The target is an ssDNA binding protein.

Target sequence: MFKNIQTIDNRIGARITELNPVYDSRKSFYGKAMVLEDGNTIALRSYDTIVAEIKDGKAEVYGTYSMTTMRHIKDFLYQNGFEVGTKKFIEKTYIKG

Starting minibinder sequence: QSASERAREALSLIIAYLESKGEEGSPLYRLLVRLLEKAPDSVFSFSGARGMARRIEEAERDPEADRRFRKAAERWAERLARRARRAQ

Predicted starting complex, target first:
Amino acid sequence: MFKNIQTIDNRIGARITELNPVYDSRKSFYGKAMVLEDGNTIALRSYDTIVAEIKDGKAEVYGTYSMTTMRHIKDFLYQNGFEVGTKKFIEKTYIKG
Amino acid sequence: QSASERAREALSLIIAYLESKGEEGSPLYRLLVRLLEKAPDSVFSFSGARGMARRIEEAERDPEADRRFRKAAERWAERLARRARRAQ
Repeated sequence: MFKNIQTIDNRIGARITELNPVYDSRKSFYGKAMVLEDGNTIALRSYDTIVAEIKDGKAEVYGTYSMTTMRHIKDFLYQNGFEVGTKKFIEKTYIKG
Repeated sequence: QSASERAREALSLIIAYLESKGEEGSPLYRLLVRLLEKAPDSVFSFSGARGMARRIEEAERDPEADRRFRKAAERWAERLARRARRAQ
């Protein structure tokens, strides 16, 4: 789980790339959404917070966030093959209880 | 079914969609075919590619859905290609 940020920041082979919108109507997220890739895991950083991950074909969203961060999360999920929908749908589907 | 198997299946569905549109000559088609033929399983292990059939059905019915679908497929293929180069 990327809630231990040391795993991401200190990690061997981690790559950081910008997430650009495909699902959202905006033309850019202005560098505020970044994808961190490490081995079998990719994670989304929205602003300064790791908010979601995909590991072993499963996605997890770490909590409830602002609408701007939700836009980043939707594109992160969509671009990696996961179903997206409303904020409520995302929260029900991807936040672990 | 493993994450790698799901990802390869999703790739195959995208390839079939492009074939149905006569796009066998497109850069996206060629990249996807190359990935399916050549990339090791480790390239596909993180993908969650569920619901690809539904996305294709939406793309067939709605030009805006098709545009989003194609952009997402391109981005996914580029990520897989980068991973494949590292695995070399």

All structures and changes in binding described here were predicted by computation, and none was observed in an experiment.

## Variant 1: R68->E

The R68->E variant was predicted to lose affinity for the target relative to the starting design. The mutation reversed a charge in the binder's fifth helix. Neither design could be placed reliably on the target, so there were no dependable contacts to explain the loss, and R68 stayed.

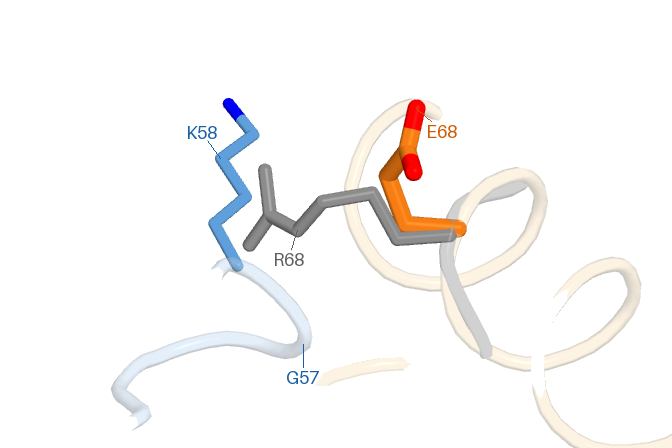
R68->E near target G57 and K58, with the old binder laid onto the new pose, the old side chain in gray, the new one in orange and target residues in blue. Here and below, any dashes link polar atoms that lie close in one sampled model; the description keeps to bonds found in a majority of the models.

## Variant 2: G48->D

Summary for G48->D: a neutral change in predicted binding. A flexible glycine in a binder loop became a negatively charged aspartate. The binder's position was uncertain both before and after, so the result said little about what this site preferred. The starting design remained the best so far.

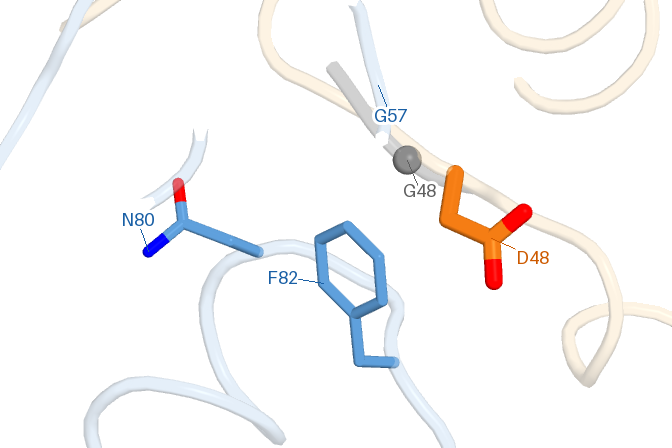
G48->D with target G57, N80 and F82.

## Variant 3: A3->N and R75->I

Benchmarked against the starting design, the variant with A3->N and R75->I ranked far higher for predicted binding. The binder now had a credible pose. Its N3, in the first helix, rested against target G57, and its I75, in the fifth, lay against target Q79.

Replacing a long, charged arginine with a compact hydrophobic side chain may have helped that helix settle, but the two mutations came together and neither could be credited alone. Both were carried forward.

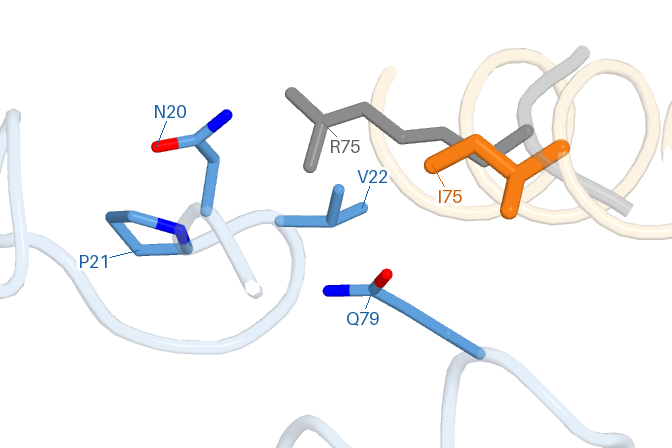
R75->I with target N20, P21, V22 and Q79.

## Variant 4: K71->A

The K71->A variant's predicted affinity appeared far higher than that of the best design so far. Lysine and alanine at this fifth-helix position both sat against target V22. Valine offers a charged group no partner, so a nonpolar neighbor plausibly suited it better.

The gain came even though backbone hydrogen bonds from binder G48 and R50, to target N80 and G81 respectively, disappeared. A71 was kept.

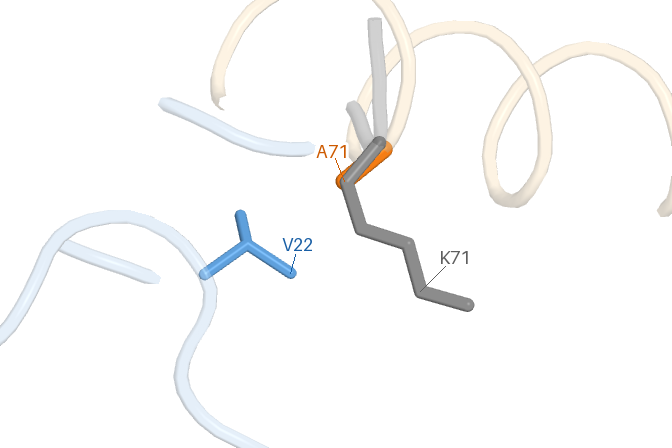
K71->A beside target V22.

## Variant 5: G48->T and R82->A

The variant with G48->T and R82->A was predicted to lose a great deal of affinity. In the binder's loop, G48 had only grazed target N80 and G81, whereas threonine pressed against target G57 and F82. In the fifth helix, R82 had formed a salt bridge with target E37 while lying against the like-charged target R15. Alanine made no lasting contact.

Binder R79 also came away from target E37 and I42. New salt bridges, from binder R54 to target E83 and from binder R83 and R86 to target E37, did not compensate. Either a crowded loop or the missing arginine could have been responsible, and both mutations were dropped.

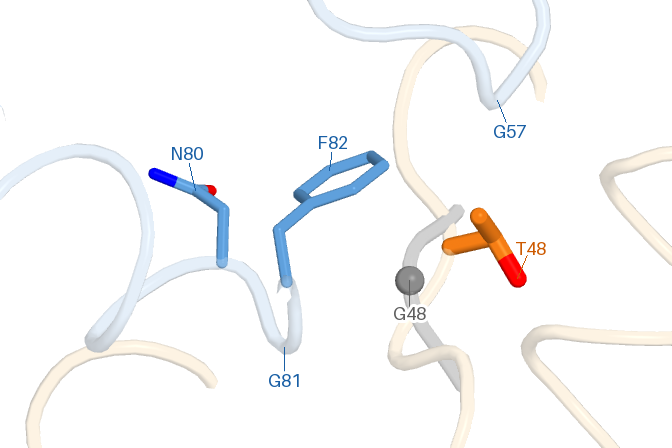
G48->T with target G57, N80, G81 and F82.

## Variant 6: A65->L and I75->V

Summary for A65->L with I75->V: a large setback in predicted binding. Both sites lay in the binder's fifth helix. Position 65 only brushed target Y78, whether it held alanine or leucine. I75 had been in light contact with target V22 and Q79, and the shorter valine reached only Q79.

The salt bridges gained in the previous variant appeared here too, again without a net benefit. The small local changes did not explain so large a loss, and neither mutation was kept.

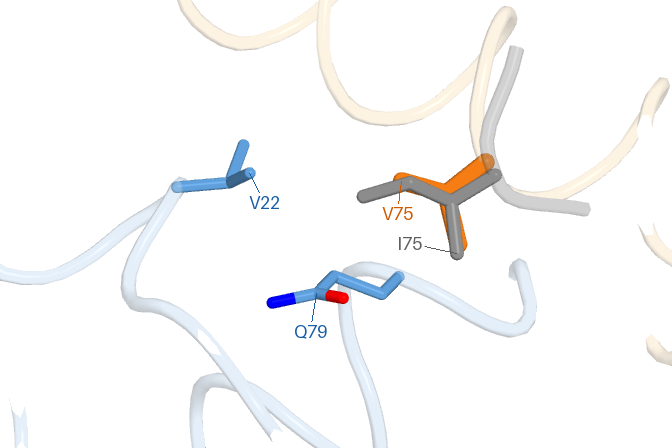
I75->V with target V22 and Q79.

## Variant 7: G51->A

Against the best design so far, the G51->A variant ranked far lower for predicted binding. Both residues, in the binder's fourth helix, made only glancing contact with target G81, while binder R79 lost its contact with target E37. Glycines allow backbones to approach closely, so even an added methyl group may have interfered, although the contacts showed no direct evidence of crowding. G51 stayed.

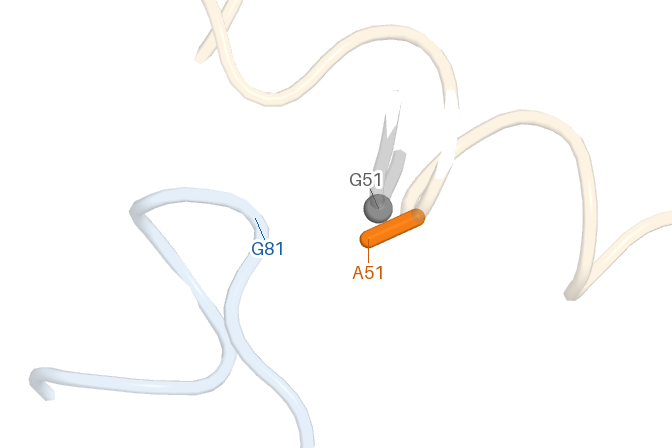
G51->A beside target G81.

## Variant 8: R55->Y

Compared with the best design so far, the R55->Y variant seemed to have lower affinity in the model. R55, in the binder's fourth helix, had lain against target Y78 and G81 and hydrogen-bonded to the backbone of target Y78 and F82. Tyrosine lay against Y78 and F82 and bonded to the backbone of F82 and V84, but no longer rested on G81.

Elsewhere, binder N3 and F46 gained contacts with target G57 and T41 respectively, and binder R79 left target E37. The long, rigid side chain may have fitted less well around G81. It was not adopted.

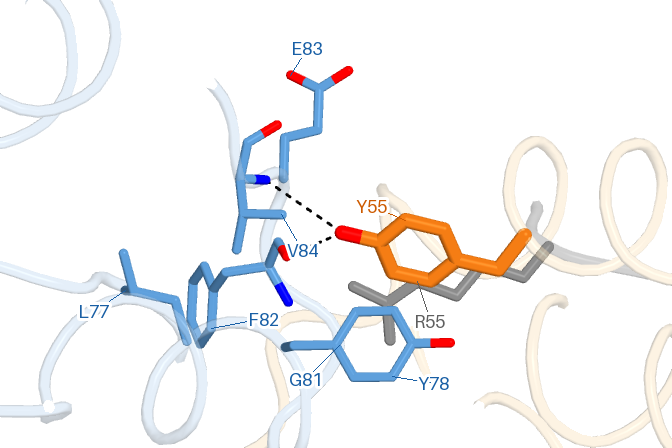
R55->Y with target L77, Y78, G81, F82, E83 and V84.

## Variant 9: R55->I

The R55->I variant was predicted to lose much of its affinity. Isoleucine kept the contact with target Y78, but not the one with target G81, and its hydrocarbon side chain could not replace arginine's hydrogen bonds to the target backbone. Binder R54 gained a salt bridge with target E83, while binder R79 came away from target E37 and I42.

Hydrophobic contact alone was apparently not enough at position 55, and the mutation was discarded.

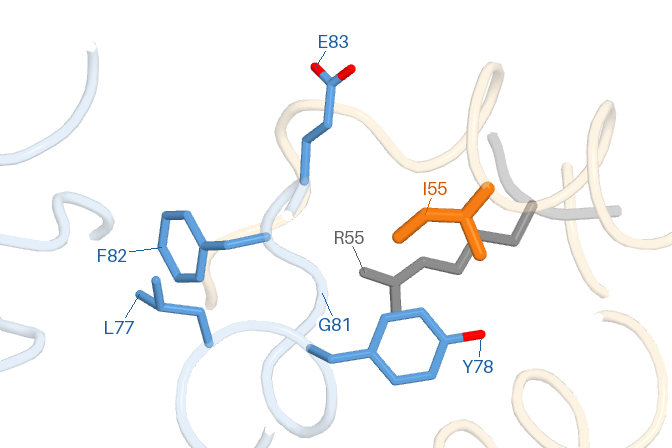
R55->I with target L77, Y78, G81, F82 and E83.

## Variant 10: R68->V

Summary for R68->V: a major setback in predicted binding. Binder R68 had lain against target Y78, and valine touched both Y78 and target V22. However, the backbone of neighboring binder F69 lost its hydrogen bond to Y78, and binder R79 lost contact with target E37 and I42.

Arginine can lay its long chain and flat, charged tip along an aromatic ring, which neither valine nor the earlier glutamate could reproduce. That may be why both fared worse. R68 was retained.

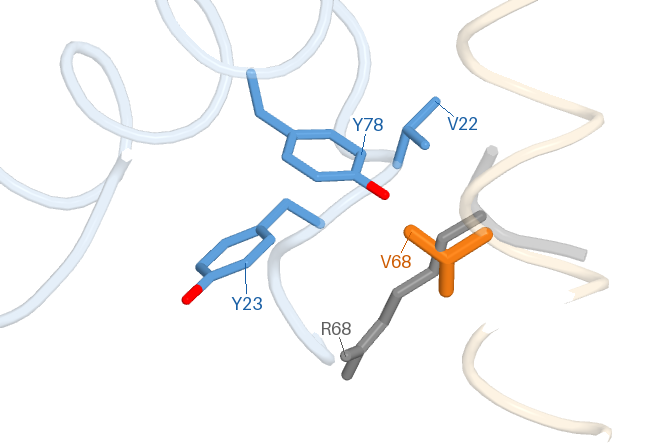
R68->V with target V22, Y23 and Y78.

## Variant 11: R55->H

Benchmarked against the best design so far, the R55->H variant ranked higher for predicted binding. Like arginine, histidine lay against target Y78 and G81 and hydrogen-bonded to the backbone of target F82, though it gave up the bond to Y78's backbone.

Binder G51 gained a backbone-to-backbone hydrogen bond with target G81, binder S45 bonded to target N40, and binder N3 met target D56. Binder R79 lost contact with target I42. A compact polar ring may have let the backbones come together while preserving the G81 contact that tyrosine and isoleucine had lost. H55 was carried forward.

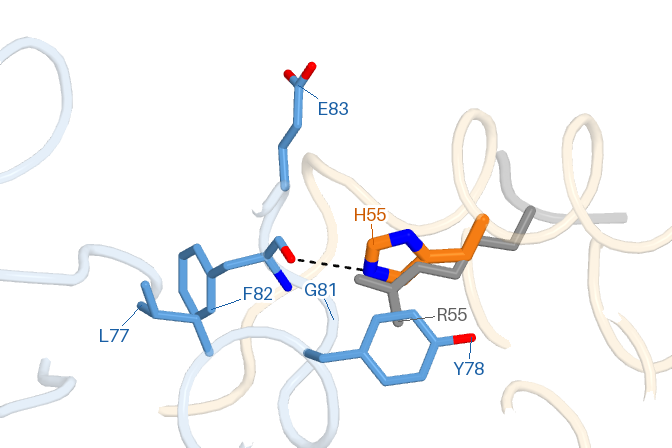
R55->H with target L77, Y78, G81, F82 and E83.

## Variant 12: S47->G

The S47->G variant's predicted affinity seemed about the same as that of the best design so far. In the binder's loop, serine had only skimmed target G57, and glycine similarly skimmed target N80 and F82. Binder S45 gained some packing against target N40. The serine side chain appeared to contribute little, but removing it offered no advantage, so S47 stayed.

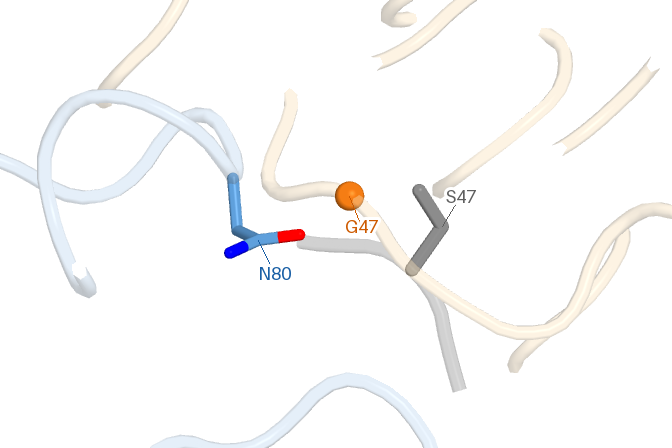
S47->G beside target N80.

## Variant 13: A71->L

The A71->L variant was predicted to keep roughly the affinity of the best design so far. Leucine sat against target V22, as alanine had. Binder N3 gained a hydrogen bond to the backbone of target G57, but binder S45 and F46 lost their contacts with target N40, and binder G51 lost its bond to target G81.

Together with the earlier gain from replacing lysine, this suggested that nonpolar character mattered more than size at position 71. A71 remained.

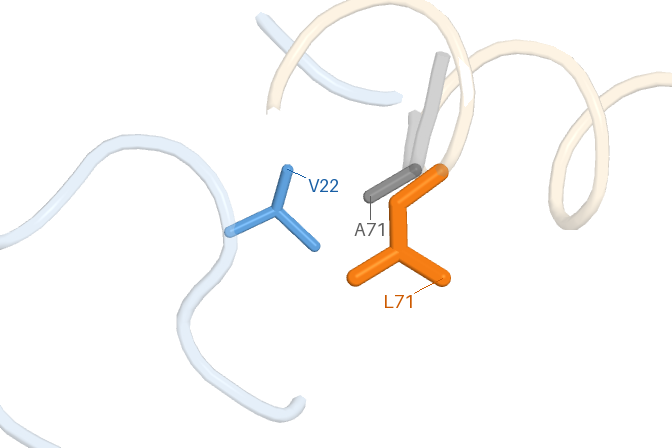
A71->L beside target V22.

## Variant 14: F69->R

Summary for F69->R: a large step back in predicted binding. This fifth-helix residue hydrogen-bonded to target Y78 through its backbone both before and after. The differences lay in the binder's fourth helix, where G51 lost its bond to target G81 and R54 its salt bridge with target E83. Binder H55 switched its backbone partner from target F82 to Y78, and binder M52 gained contact with target N80.

The phenylalanine may have supported the binder's own helix packing, a role poorly suited to a charged side chain. F69 was kept.

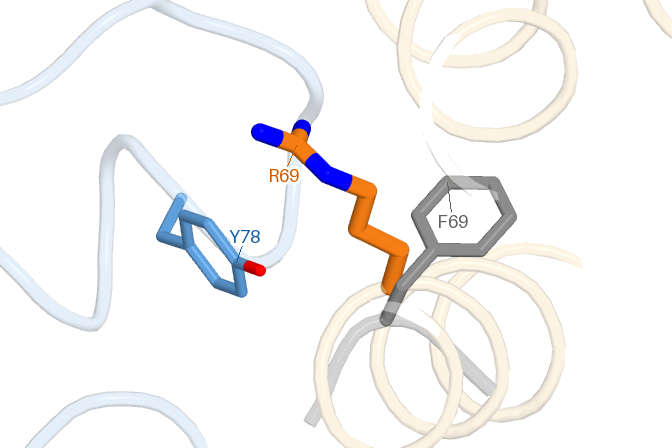
F69->R beside target Y78.

## Variant 15: S47->T

Set against the best design so far, the S47->T variant ranked about equally for predicted binding. Where serine had brushed target G57, threonine brushed target I54, G57 and N80. Binder R86 no longer sat close to the like-charged target R15, with no evident benefit. As with glycine, the result suggested that this loop position tolerated small residues, and S47 stayed.

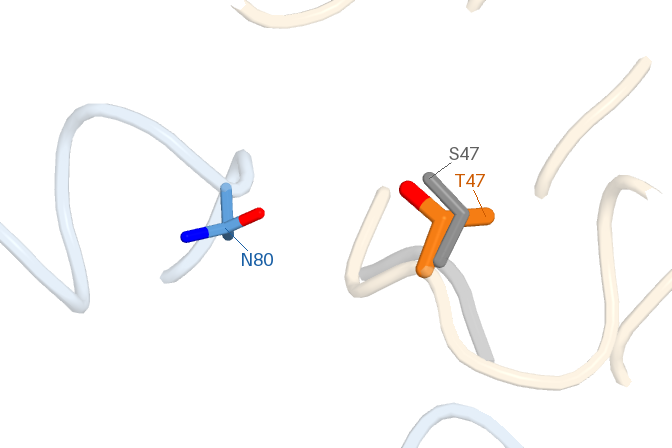
S47->T beside target N80.

## Variant 16: A72->W

The A72->W variant's modelled affinity appeared far lower than that of the best design so far. A72, in the binder's fifth helix, had nestled against target Y78 and Q79. Tryptophan instead lay against target V22 and Q79 and hydrogen-bonded to Q79's backbone.

The pose shifted, separating binder N3 from target D56 and binder S45 and F46 from target N40. The bulky ring probably did not fit where alanine had, so its new local contacts came at the expense of distant ones. A72 was retained.

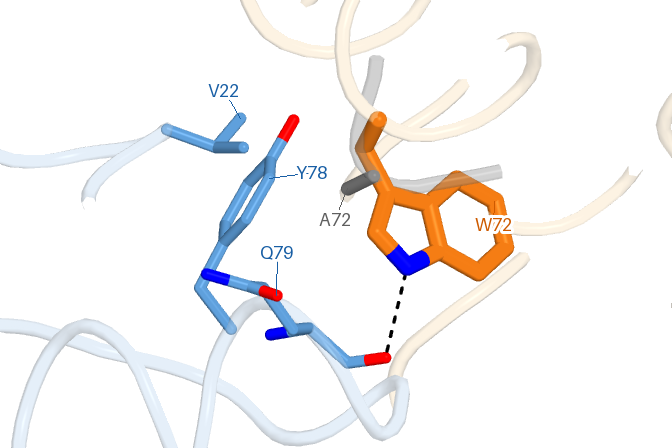
A72->W with target V22, Y78 and Q79.

## The resulting design

The best design overall was variant 11, which carried A3->N, K71->A, R75->I and R55->H. Its predicted binding was far better than that of the starting design, and its interface was modelled with confidence.

Final sequence: QSNSERAREALSLIIAYLESKGEEGSPLYRLLVRLLEKAPDSVFSFSGARGMARHIEEAERDPEADRRFRAAAEIWAERLARRARRAQ

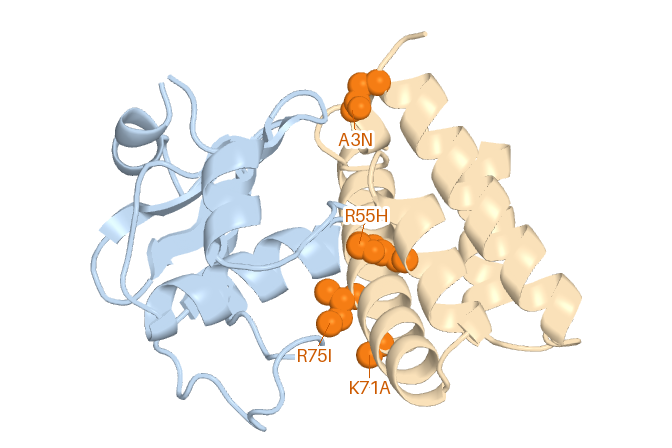
The whole final complex, with the target in pale blue, the binder in pale orange and the side chains that differ from the start as orange spheres.

## What the predictions favored

Much of the interface centered on the target's stretch from Y78 to E83. The predictions favored a compact, hydrogen-bonding histidine at binder position 55, ahead of arginine, with tyrosine and especially isoleucine worse. They also favored glycine at binder 51. In the final model, the backbones of binder G48 and G51 bonded to target N80 and G81 respectively, and binder R54 paired with target E83.

Along the binder's fifth helix, the preferences were arginine at 68 against target Y78, phenylalanine at 69, a nonpolar residue at 71 against target V22, and small alanine at 72 against target Y78 and Q79. Binder N3 and I75 were supported only as a pair. Binder R79, R82 and R83 gathered around target E37, and binder S45 and F46 engaged target N40, though none of these was tested alone. Binder position 47 accepted glycine, serine or threonine.

The changes to avoid, according to the predictions, were added bulk at binder 51 or 72, a purely hydrophobic residue at 55, a short or acidic one at 68, and positive charge at 69 or 71. New salt bridges or local contacts did not guarantee better predicted binding, particularly when contacts elsewhere were lost.